# Editing an antibody Fv against a Rieske domain-containing protein

The target is a Rieske domain-containing protein from Pseudomonadota.

Target sequence: MTWKPIARVADVPSGTVKACRIENIPVALYNLDREFFATHDICTHAHACLSDGYLEDGKIECPLHQGLFDVRTGKALSGPVDVDLQTFAVRIEGDEVLVNVE

Starting Fv, numbered sequentially along each chain: VH: QVQLQQSGPRLVRPSQTLSLTCAISGDSITNAYSIWSWIRQSPSRGLEWLGRTFYIFTWVDDYAVSVKSRITVNPDTSRNQFTLQLNSVTPEDTALYYCARESIDREEPRGAFHYWGQGTLVTVSS VL: QSALTQPASVSGSPGQSITISCTGTSSDDRFGNYVSWYQQHPDKAPKVLLYEVSKRPSGVSSRFSGSKSGNTASLTISGLQAEDQADYHCSSILDGKYTVFGGGTKLTVL

Folding the sequences together gives this model.
């Protein structure tokens, strides 16, 4: 139950995704109009990081095969992906973004 | 660094199950950057990827079409190892079997098998 | 039939450059950027020479270089040396899930 700083707010402009890491846990951090969300960074279908993909309308597209996930819920939205992403709780404290990877 | 140590029988009778174990040191089987595979090599077919398993808060398995009906790759988190089970073997399954690790970490050779077990020559014969 | 086609053998003299090809069968774009090359000496496991088409792991000589054009990847070995005599394998990842290997190429150093 430990909150860990993972990025500064200024380092994740609105409409972007940033690759982050907590130890050996790859984390994708999304800024949707100053609201932050976090998922596991590894696509559940393919050998790819989602932070290398395309973020639009609260959906992240895998760069290799265009599978879509909802960044708020982690839900797989379209083939070829059919396994949901793990999500992580996010909290803002001052100018830092914190996540809980429990 | 990462080391893969294989174990298992070298002789298996036709129609039985081939079972091999790969023990991991220097990494965790639940490391989300790591993908754990079985690969075999024979003179007639060369290198042949059989399947993989990896953990991303759920277990994902992928198997080669040629063996999909007969293969299972099982992780064992308590022992930090993974196994190959190949059912209903025939002499055509005689090969040198390797376990191997690949990574999707940007700071490692992505998409390549950088770490291999020592290999286990399995003969399927009466 | 392998999903990736390599020549069965190639040869060259010390000091020369040689190139080994790896061609995917495809009417689609499955032959992506995850092309890898392996060197295998007798009785040893394969060793990575190149990954992501042209990148070299630490400790691999700059004599090994790679490229890709269309559905064909190439491994070039410059300044050929006797210890380069080995088997060479290419691999790629289909649909982001399935690793496929070429049939292998035996390099003879004359």
């Amino acid at each position: 139950m430990t909150w860990k700083p993972i990025a500064r707010v200024a380092d994740v402009p609105s409409g972007t995704v940033k690759a982050c890491r907590i130890e050996n846990i790859p984390v994708a951090l999304y800024n949707l109009d100053r609201e932050f969300f976090a998922t596991h960074d590894i696509c559940t279908h393919a050998h790819a990081c989602l932070s290398d993909g395309y973020l639009e309308d609260g959906k992240i597209e895998c760069p290799l095969h265009q599978g879509l996930f909802d960044v708020r819920t982690g839900k797989a939205l379209s083939g070829p992906v059919d396994v949901d992403l793990q999500t992580f709780a996010v909290r803002i404290e001052g100018d830092e973004v914190l996540v809980n990877v429990e | 660094q990462v080391q893969l140590q294989q174990s298992g029988p070298r002789l298996v009778r036709p129609s039985q199950t081939l079972s091999l174990t790969c023990a991991i040191s220097g990494d965790s089987i639940t490391n989300a950057y790591s993908i754990w595979s079985w690969i075999r090599q024979s003179p007639s077919r060369g290198l042949e990827w059989l399947g993989r398993t990896f953990y991303i808060f759920t277990w994902v398995d992928d198997y080669a079409v040629s063996v999909k009906s007969r293969i299972t790759v099982n992780p064992d988190t308590s022992r930090n190892q993974f196994t190959l089970q190949l059912n209903s073997v025939t002499p055509e399954d005689t090969a040198l079997y390797y376990c191997a690790r690949e990574s999707i970490d940007r700071e490692e050779p992505r998409g390549a098998f950088h770490y291999w077990g020592q290999g286990t020559l399995v003969t399927v014969s009466s | 039939q392998s999903a990736l086609t390599q020549p069965a053998s190639v040869s060259g003299s010390p000091g020369q450059s040689i190139t080994i090809s790896c061609t995917g069968t495809s009417s689609d774009d499955r032959f992506g950027n995850y092309v890898s090359w392996y060197q295998q000496h007798p009785d040893k496991a394969p060793k990575v020479l190149l990954y992501e088409v042209s990148k070299r792991p630490s400790g691999v000589s700059s004599r090994f270089s790679g490229s890709k054009s269309g559905n064909t990847a190439s491994l070039t070995i410059s300044g050929l040396q006797a210890e380069d005599q080995a088997d060479y394998h290419c691999s790629s990842i289909l649909d982001g899930k399935y690793t496929v290997f070429g049939g292998g190429t035996k390099l003879t150093v004359l």

Every structure, gain, loss and neutral effect described here is a computational estimate, not a measurement.

## Round 1

The binder bearing heavy-chain asparagine 31 to histidine and valine 60 to threonine is predicted to engage the target less tightly than the starting Fv, which remains the working design. Heavy-chain Asn31 rests against target Asn24, whereas histidine only grazes target Arg21. Threonine loses valine's faint contact with target Thr44. Heavy-chain Tyr33 and Ile56 also change partners, suggesting an unfavorable shift in the pose.

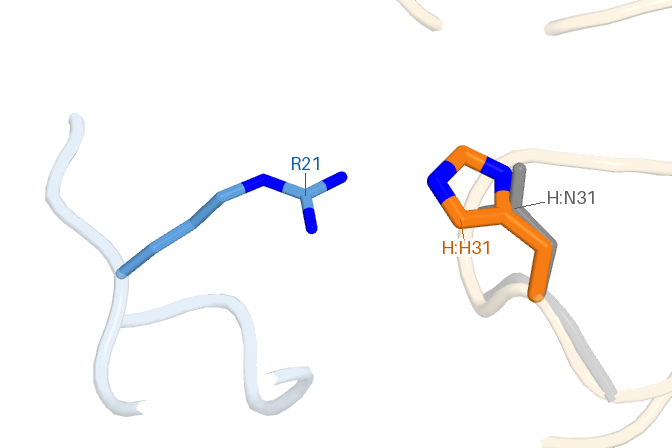
Heavy-chain asparagine 31 to histidine, with the old side chain in gray, the new one in orange and target Arg21 in blue. Here and below, any dashes link polar atoms that lie close in one sampled model; only those that persist from model to model count as bonds in the text.

## Round 2

Heavy-chain arginine 106 to methionine with light-chain isoleucine 93 to glutamine appears to impair predicted binding. Heavy-chain Arg106 forms salt bridges with target Asp41 and Asp52 and a hydrogen bond with Ser51, while light-chain Ile93 meets target His47. The edited binder cannot be placed reliably, but uncharged methionine could not keep those salt bridges.

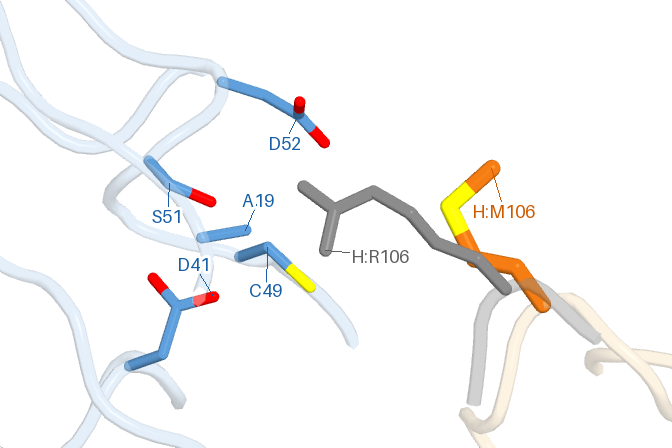
Heavy-chain arginine 106 to methionine, with target Asp41, Ser51 and Asp52.

## Round 3

Against the working design, heavy-chain isoleucine 56 to phenylalanine with light-chain lysine 97 to leucine is predicted to give a poorer binder. Phenylalanine keeps isoleucine's contacts and adds target Cys43, and leucine trades target His45 for Leu64 and His65. Losses elsewhere may outweigh these gains: heavy-chain Asn31 and Tyr33 leave target Asn24, and light-chain Gly96 loses its backbone hydrogen bond to target His47.

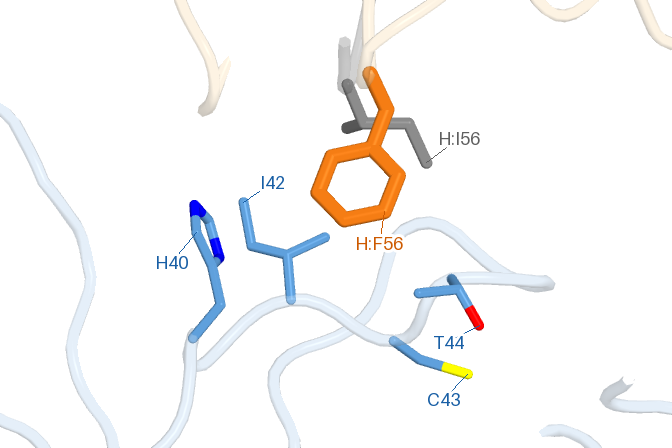
Heavy-chain isoleucine 56 to phenylalanine, with target His40, Ile42, Cys43 and Thr44.

## Round 4

With heavy-chain aspartate 105 to glutamate and arginine 106 to tyrosine, the binder is expected to hold the target less tightly than the working design does. Glutamate preserves the salt bridge to target Arg21, but tyrosine finds no lasting partner. Losing arginine's bonds to target Asp41, Ser51 and Asp52 is the likelier cause.

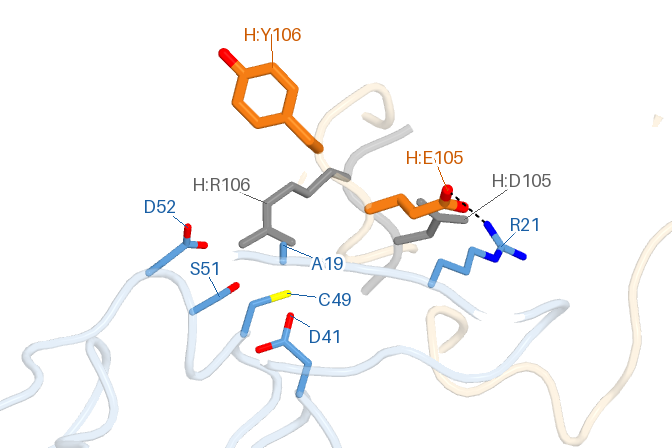
Heavy-chain aspartate 105 to glutamate and arginine 106 to tyrosine, with target Arg21, Asp41 and Asp52.

## Round 5

Changing heavy-chain tyrosine 33 to tryptophan and aspartate 105 to asparagine appears to weaken modelled binding. Tryptophan reaches target Ile42 but gives up contact with Asn24 and the hydrogen bond to Arg21. Neutral asparagine loses the salt bridge to that same arginine, so both edits may contribute.

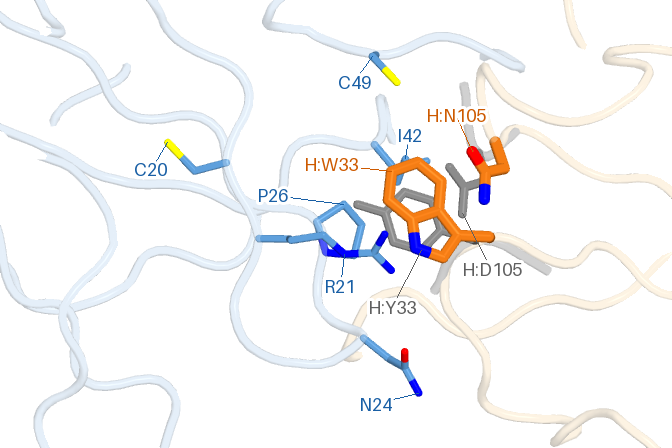
Heavy-chain tyrosine 33 to tryptophan and aspartate 105 to asparagine, with target Arg21, Asn24, Pro26 and Ile42.

## Round 6

Heavy-chain alanine 32 to lysine with light-chain tyrosine 34 to arginine is predicted to leave the Fv a poorer binder. Lysine retains alanine's contact with target Pro26, and arginine forms a salt bridge with target Asp52 where tyrosine had no stable partner. However, heavy-chain Asn31 and Tyr33 lose target Asn24, and heavy-chain Phe57 loses target Ile25. Added charge pairing apparently does not compensate.

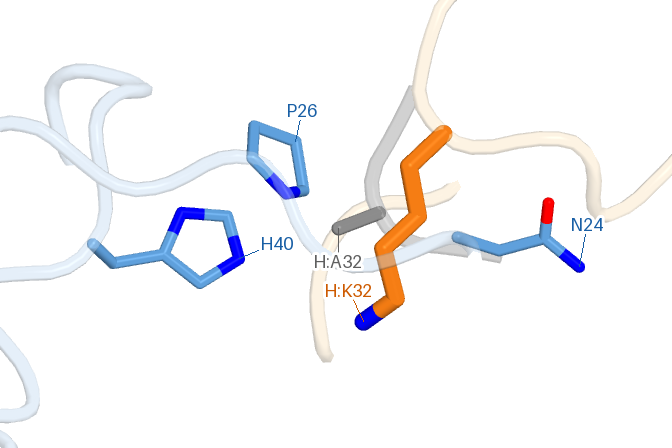
Heavy-chain alanine 32 to lysine, with target Asn24, Pro26 and His40.

## Round 7

The binder bearing heavy-chain isoleucine 56 to tyrosine and arginine 106 to serine is predicted to engage the target far less tightly than the working design does. No dependable pose emerges to explain this. Serine cannot replace arginine's salt bridges, and tyrosine may crowd the spot where isoleucine meets target His40, Ile42 and Thr44.

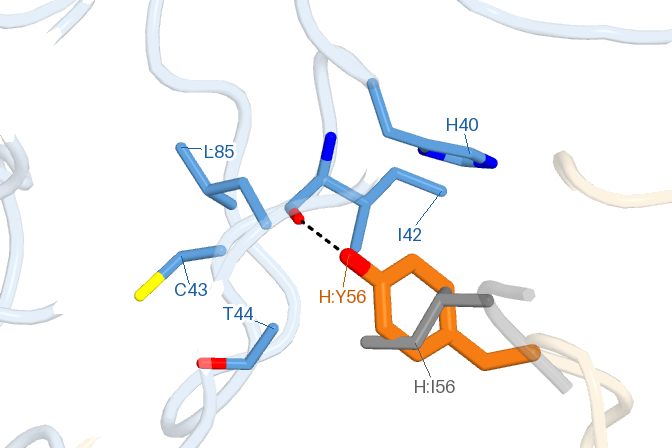
Heavy-chain isoleucine 56 to tyrosine, with target His40, Ile42 and Thr44.

## Round 8

Changing heavy-chain tyrosine 33 to phenylalanine and phenylalanine 57 to tyrosine appears to improve predicted binding, and both edits enter the working design. Heavy-chain Phe33 gives up the hydrogen bond to target Arg21 but still lies against Arg21, Asn24 and Pro26, and adds Ile25. Without its hydroxyl, the ring may settle more closely on this stretch.

Heavy-chain Tyr57 keeps target His40 and exchanges Ile25, Gln86 and Phe88 for Thr44 and a hydrogen bond to the Ile42 backbone. Neither edit can be credited alone.

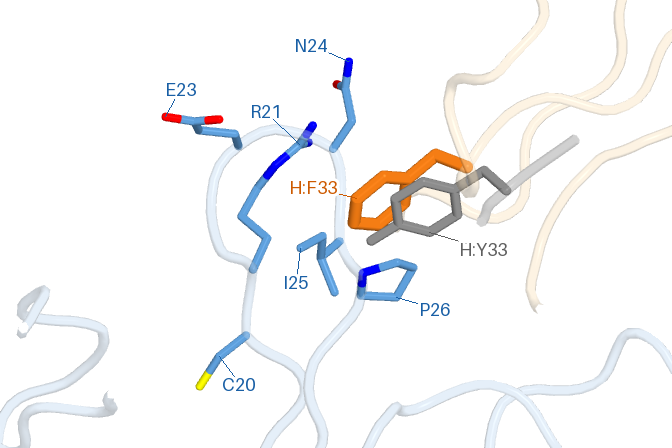
Heavy-chain tyrosine 33 to phenylalanine, with target Arg21, Asn24, Ile25 and Pro26.

## Round 9

Heavy-chain isoleucine 35 to tyrosine with isoleucine 56 to valine is predicted to leave binding essentially unchanged, and neither edit is kept. Tyrosine takes over the contact with target His47, and valine the contact with target Ile42. Retaining these partners may explain the tolerance.

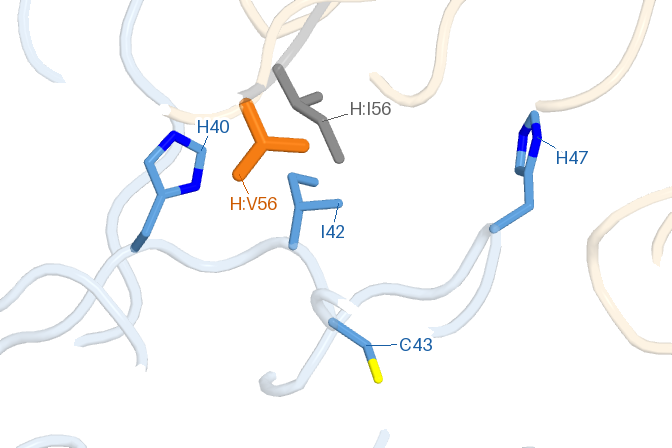
Heavy-chain isoleucine 56 to valine, with target His40, Ile42 and His47.

## Round 10

With heavy-chain serine 34 to aspartate and isoleucine 104 to valine, the binder is predicted to engage the target far more tightly than the working design does. Both edits are carried forward. Aspartate just brushes target His47, where serine had no consistent contact. Valine keeps target His47 and Cys49 but releases Ile42, and heavy-chain Asn31 gains a hydrogen bond to target Asn24. The loops may seat better, but these modest changes do not account for so large a gain.

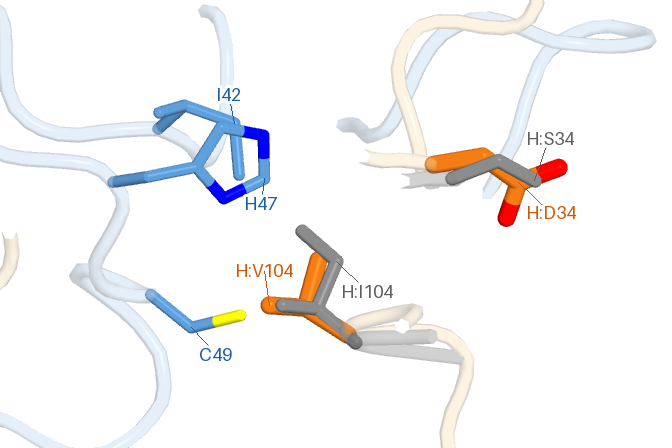
Heavy-chain serine 34 to aspartate and isoleucine 104 to valine, with target Ile42, His47 and Cys49.

## Round 11

Changing heavy-chain tyrosine 57 to phenylalanine and valine 60 to isoleucine appears to impair computed binding. Tyrosine, which by now contacts only target His40, gives way to a ring that also reaches Ile25, Gln86 and Phe88. Isoleucine skims target Thr44, where valine had no lasting contact. These added contacts do not explain the decline, although it agrees with round 8 in suggesting a preference for a polar ring at heavy-chain position 57.

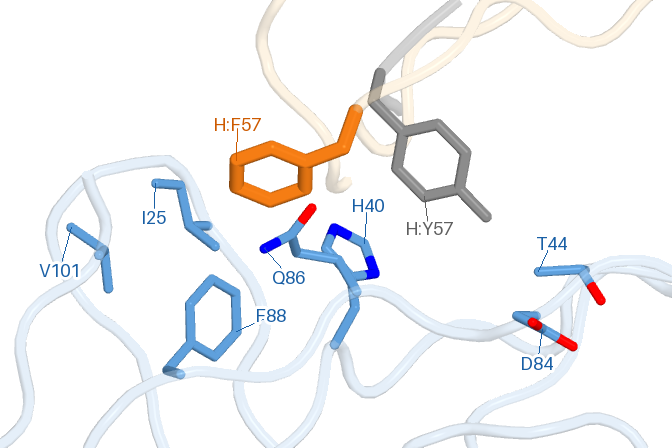
Heavy-chain tyrosine 57 to phenylalanine, with target Ile25, His40, Gln86 and Phe88.

## Round 12

Against the working design, heavy-chain phenylalanine 33 to tyrosine with light-chain lysine 97 to threonine is predicted to give a poorer binder. Tyrosine keeps target Arg21 and Pro26 but loses Asn24 and Ile25, and the backbone hydrogen bond between heavy-chain Ala32 and target Asn24 disappears. Threonine forfeits only a marginal contact with target His45, making the heavy-chain edit the likelier cause.

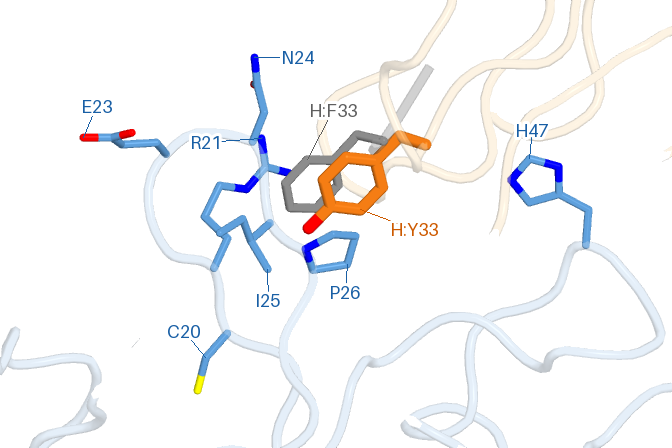
Heavy-chain phenylalanine 33 to tyrosine, with target Arg21, Asn24, Ile25 and Pro26.

## Round 13

The binder bearing heavy-chain alanine 32 to threonine and arginine 106 to asparagine is expected to hold the target far less tightly than the working design does. Alanine sits against target Pro26 while its backbone bonds to Asn24 and His47, and arginine engages target Ala19, Ser51 and Asp52. The new pose is too uncertain to interpret, though the lost positive charge plausibly contributes.

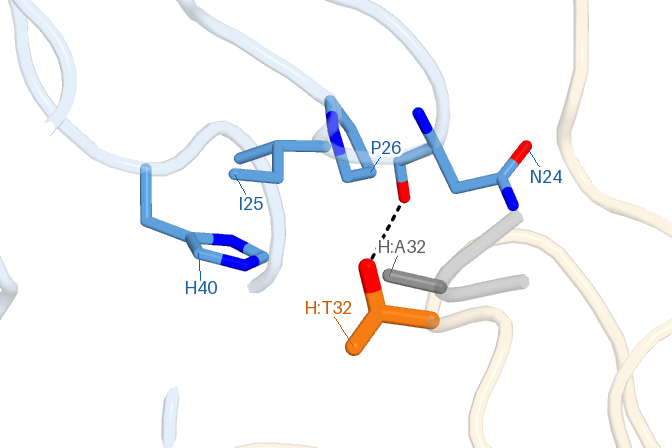
Heavy-chain alanine 32 to threonine, with target Asn24, Ile25 and Pro26.

## Round 14

Changing heavy-chain phenylalanine 54 to tyrosine and tyrosine 57 to histidine appears to have little effect on predicted binding, so the working design stands. The new tyrosine maintains contact with target His47, while histidine meets target Gln86 in place of His40. Another polar ring thus seems acceptable at heavy-chain position 57.

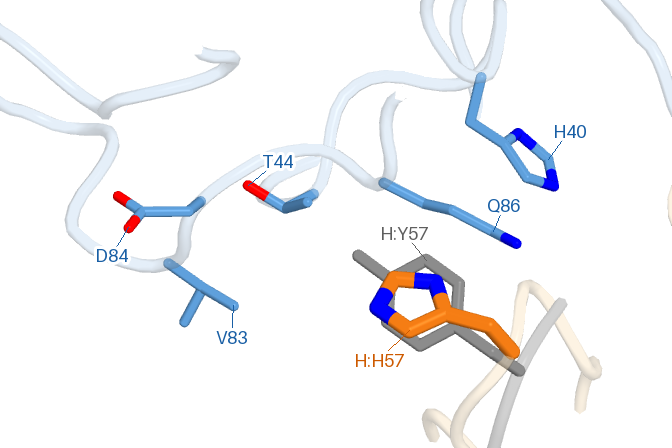
Heavy-chain tyrosine 57 to histidine, with target His40 and Gln86.

## Round 15

Heavy-chain phenylalanine 33 to tyrosine with light-chain arginine 30 to glycine is predicted to leave the Fv a far poorer binder. Tyrosine hydrogen-bonds to target Arg21 but again loses Asn24 and Ile25, and heavy-chain Asn31 and Ala32 both lose their hydrogen bonds to target Asn24. Glycine removes only a glancing contact with target His65. The steeper decline than in round 12 may reflect fuller separation from target Asn24 or a more flexible light-chain loop.

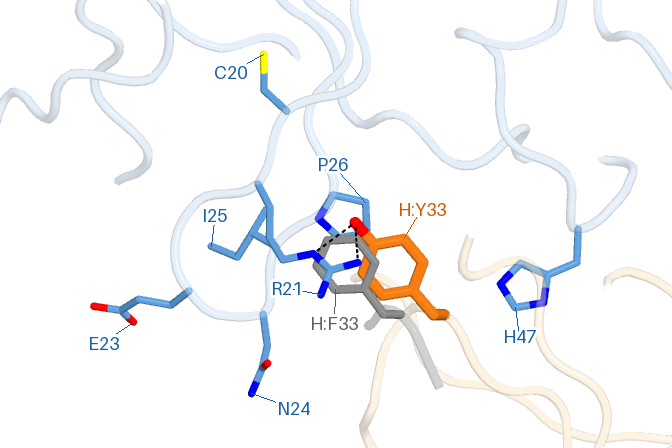
Heavy-chain phenylalanine 33 to tyrosine, with target Arg21, Asn24, Ile25 and Pro26.

## The best design and what the target favors

The round 10 design is the best overall and is predicted to bind far better than the starting Fv. It carries four heavy-chain edits: tyrosine 33 to phenylalanine, serine 34 to aspartate, phenylalanine 57 to tyrosine and isoleucine 104 to valine.

Final Fv: VH: QVQLQQSGPRLVRPSQTLSLTCAISGDSITNAFDIWSWIRQSPSRGLEWLGRTFYIYTWVDDYAVSVKSRITVNPDTSRNQFTLQLNSVTPEDTALYYCARESVDREEPRGAFHYWGQGTLVTVSS VL: QSALTQPASVSGSPGQSITISCTGTSSDDRFGNYVSWYQQHPDKAPKVLLYEVSKRPSGVSSRFSGSKSGNTASLTISGLQAEDQADYHCSSILDGKYTVFGGGTKLTVL

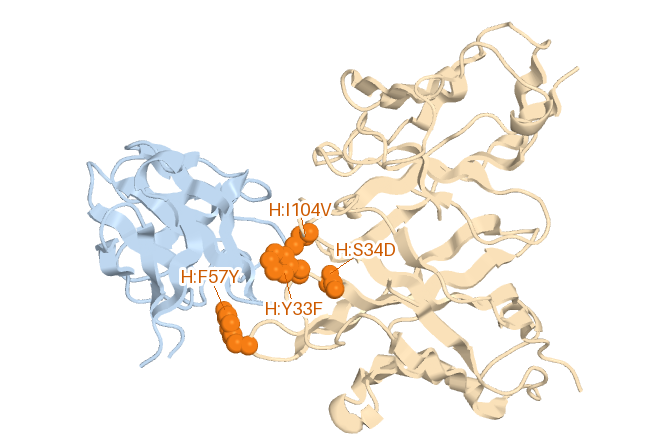
The whole final complex, with the target in pale blue, the binder in pale orange and side chains that differ from the start as orange spheres.

The predictions favor an interface carried mainly by the heavy chain, although paired edits make each single-position preference an inference. In CDR-H1, they favor heavy-chain Asn31, a small Ala32 and a nonpolar Phe33 ring against target Asn24 to Pro26. Contact with target Asn24 is repeatedly lost in designs predicted to bind less well.

In CDR-H3, they favor complementary charges: an acid at heavy-chain position 105 for target Arg21, and heavy-chain Arg106 and Arg110 for target Asp52. Target His47 suits hydrophobic or aromatic neighbors at heavy-chain positions 35 and 54, along with the heavy-chain Asp34 and Val104 pair. Near target His40 and Ile42, the preference is for isoleucine or valine at heavy-chain position 56 and tyrosine or histidine at 57.

On the heavy chain, the predictions argue against replacing Arg106, neutralizing Asp105, placing an aromatic ring at 56, or using tyrosine or tryptophan at 33. Extra light-chain contacts do not appear to make up for such changes.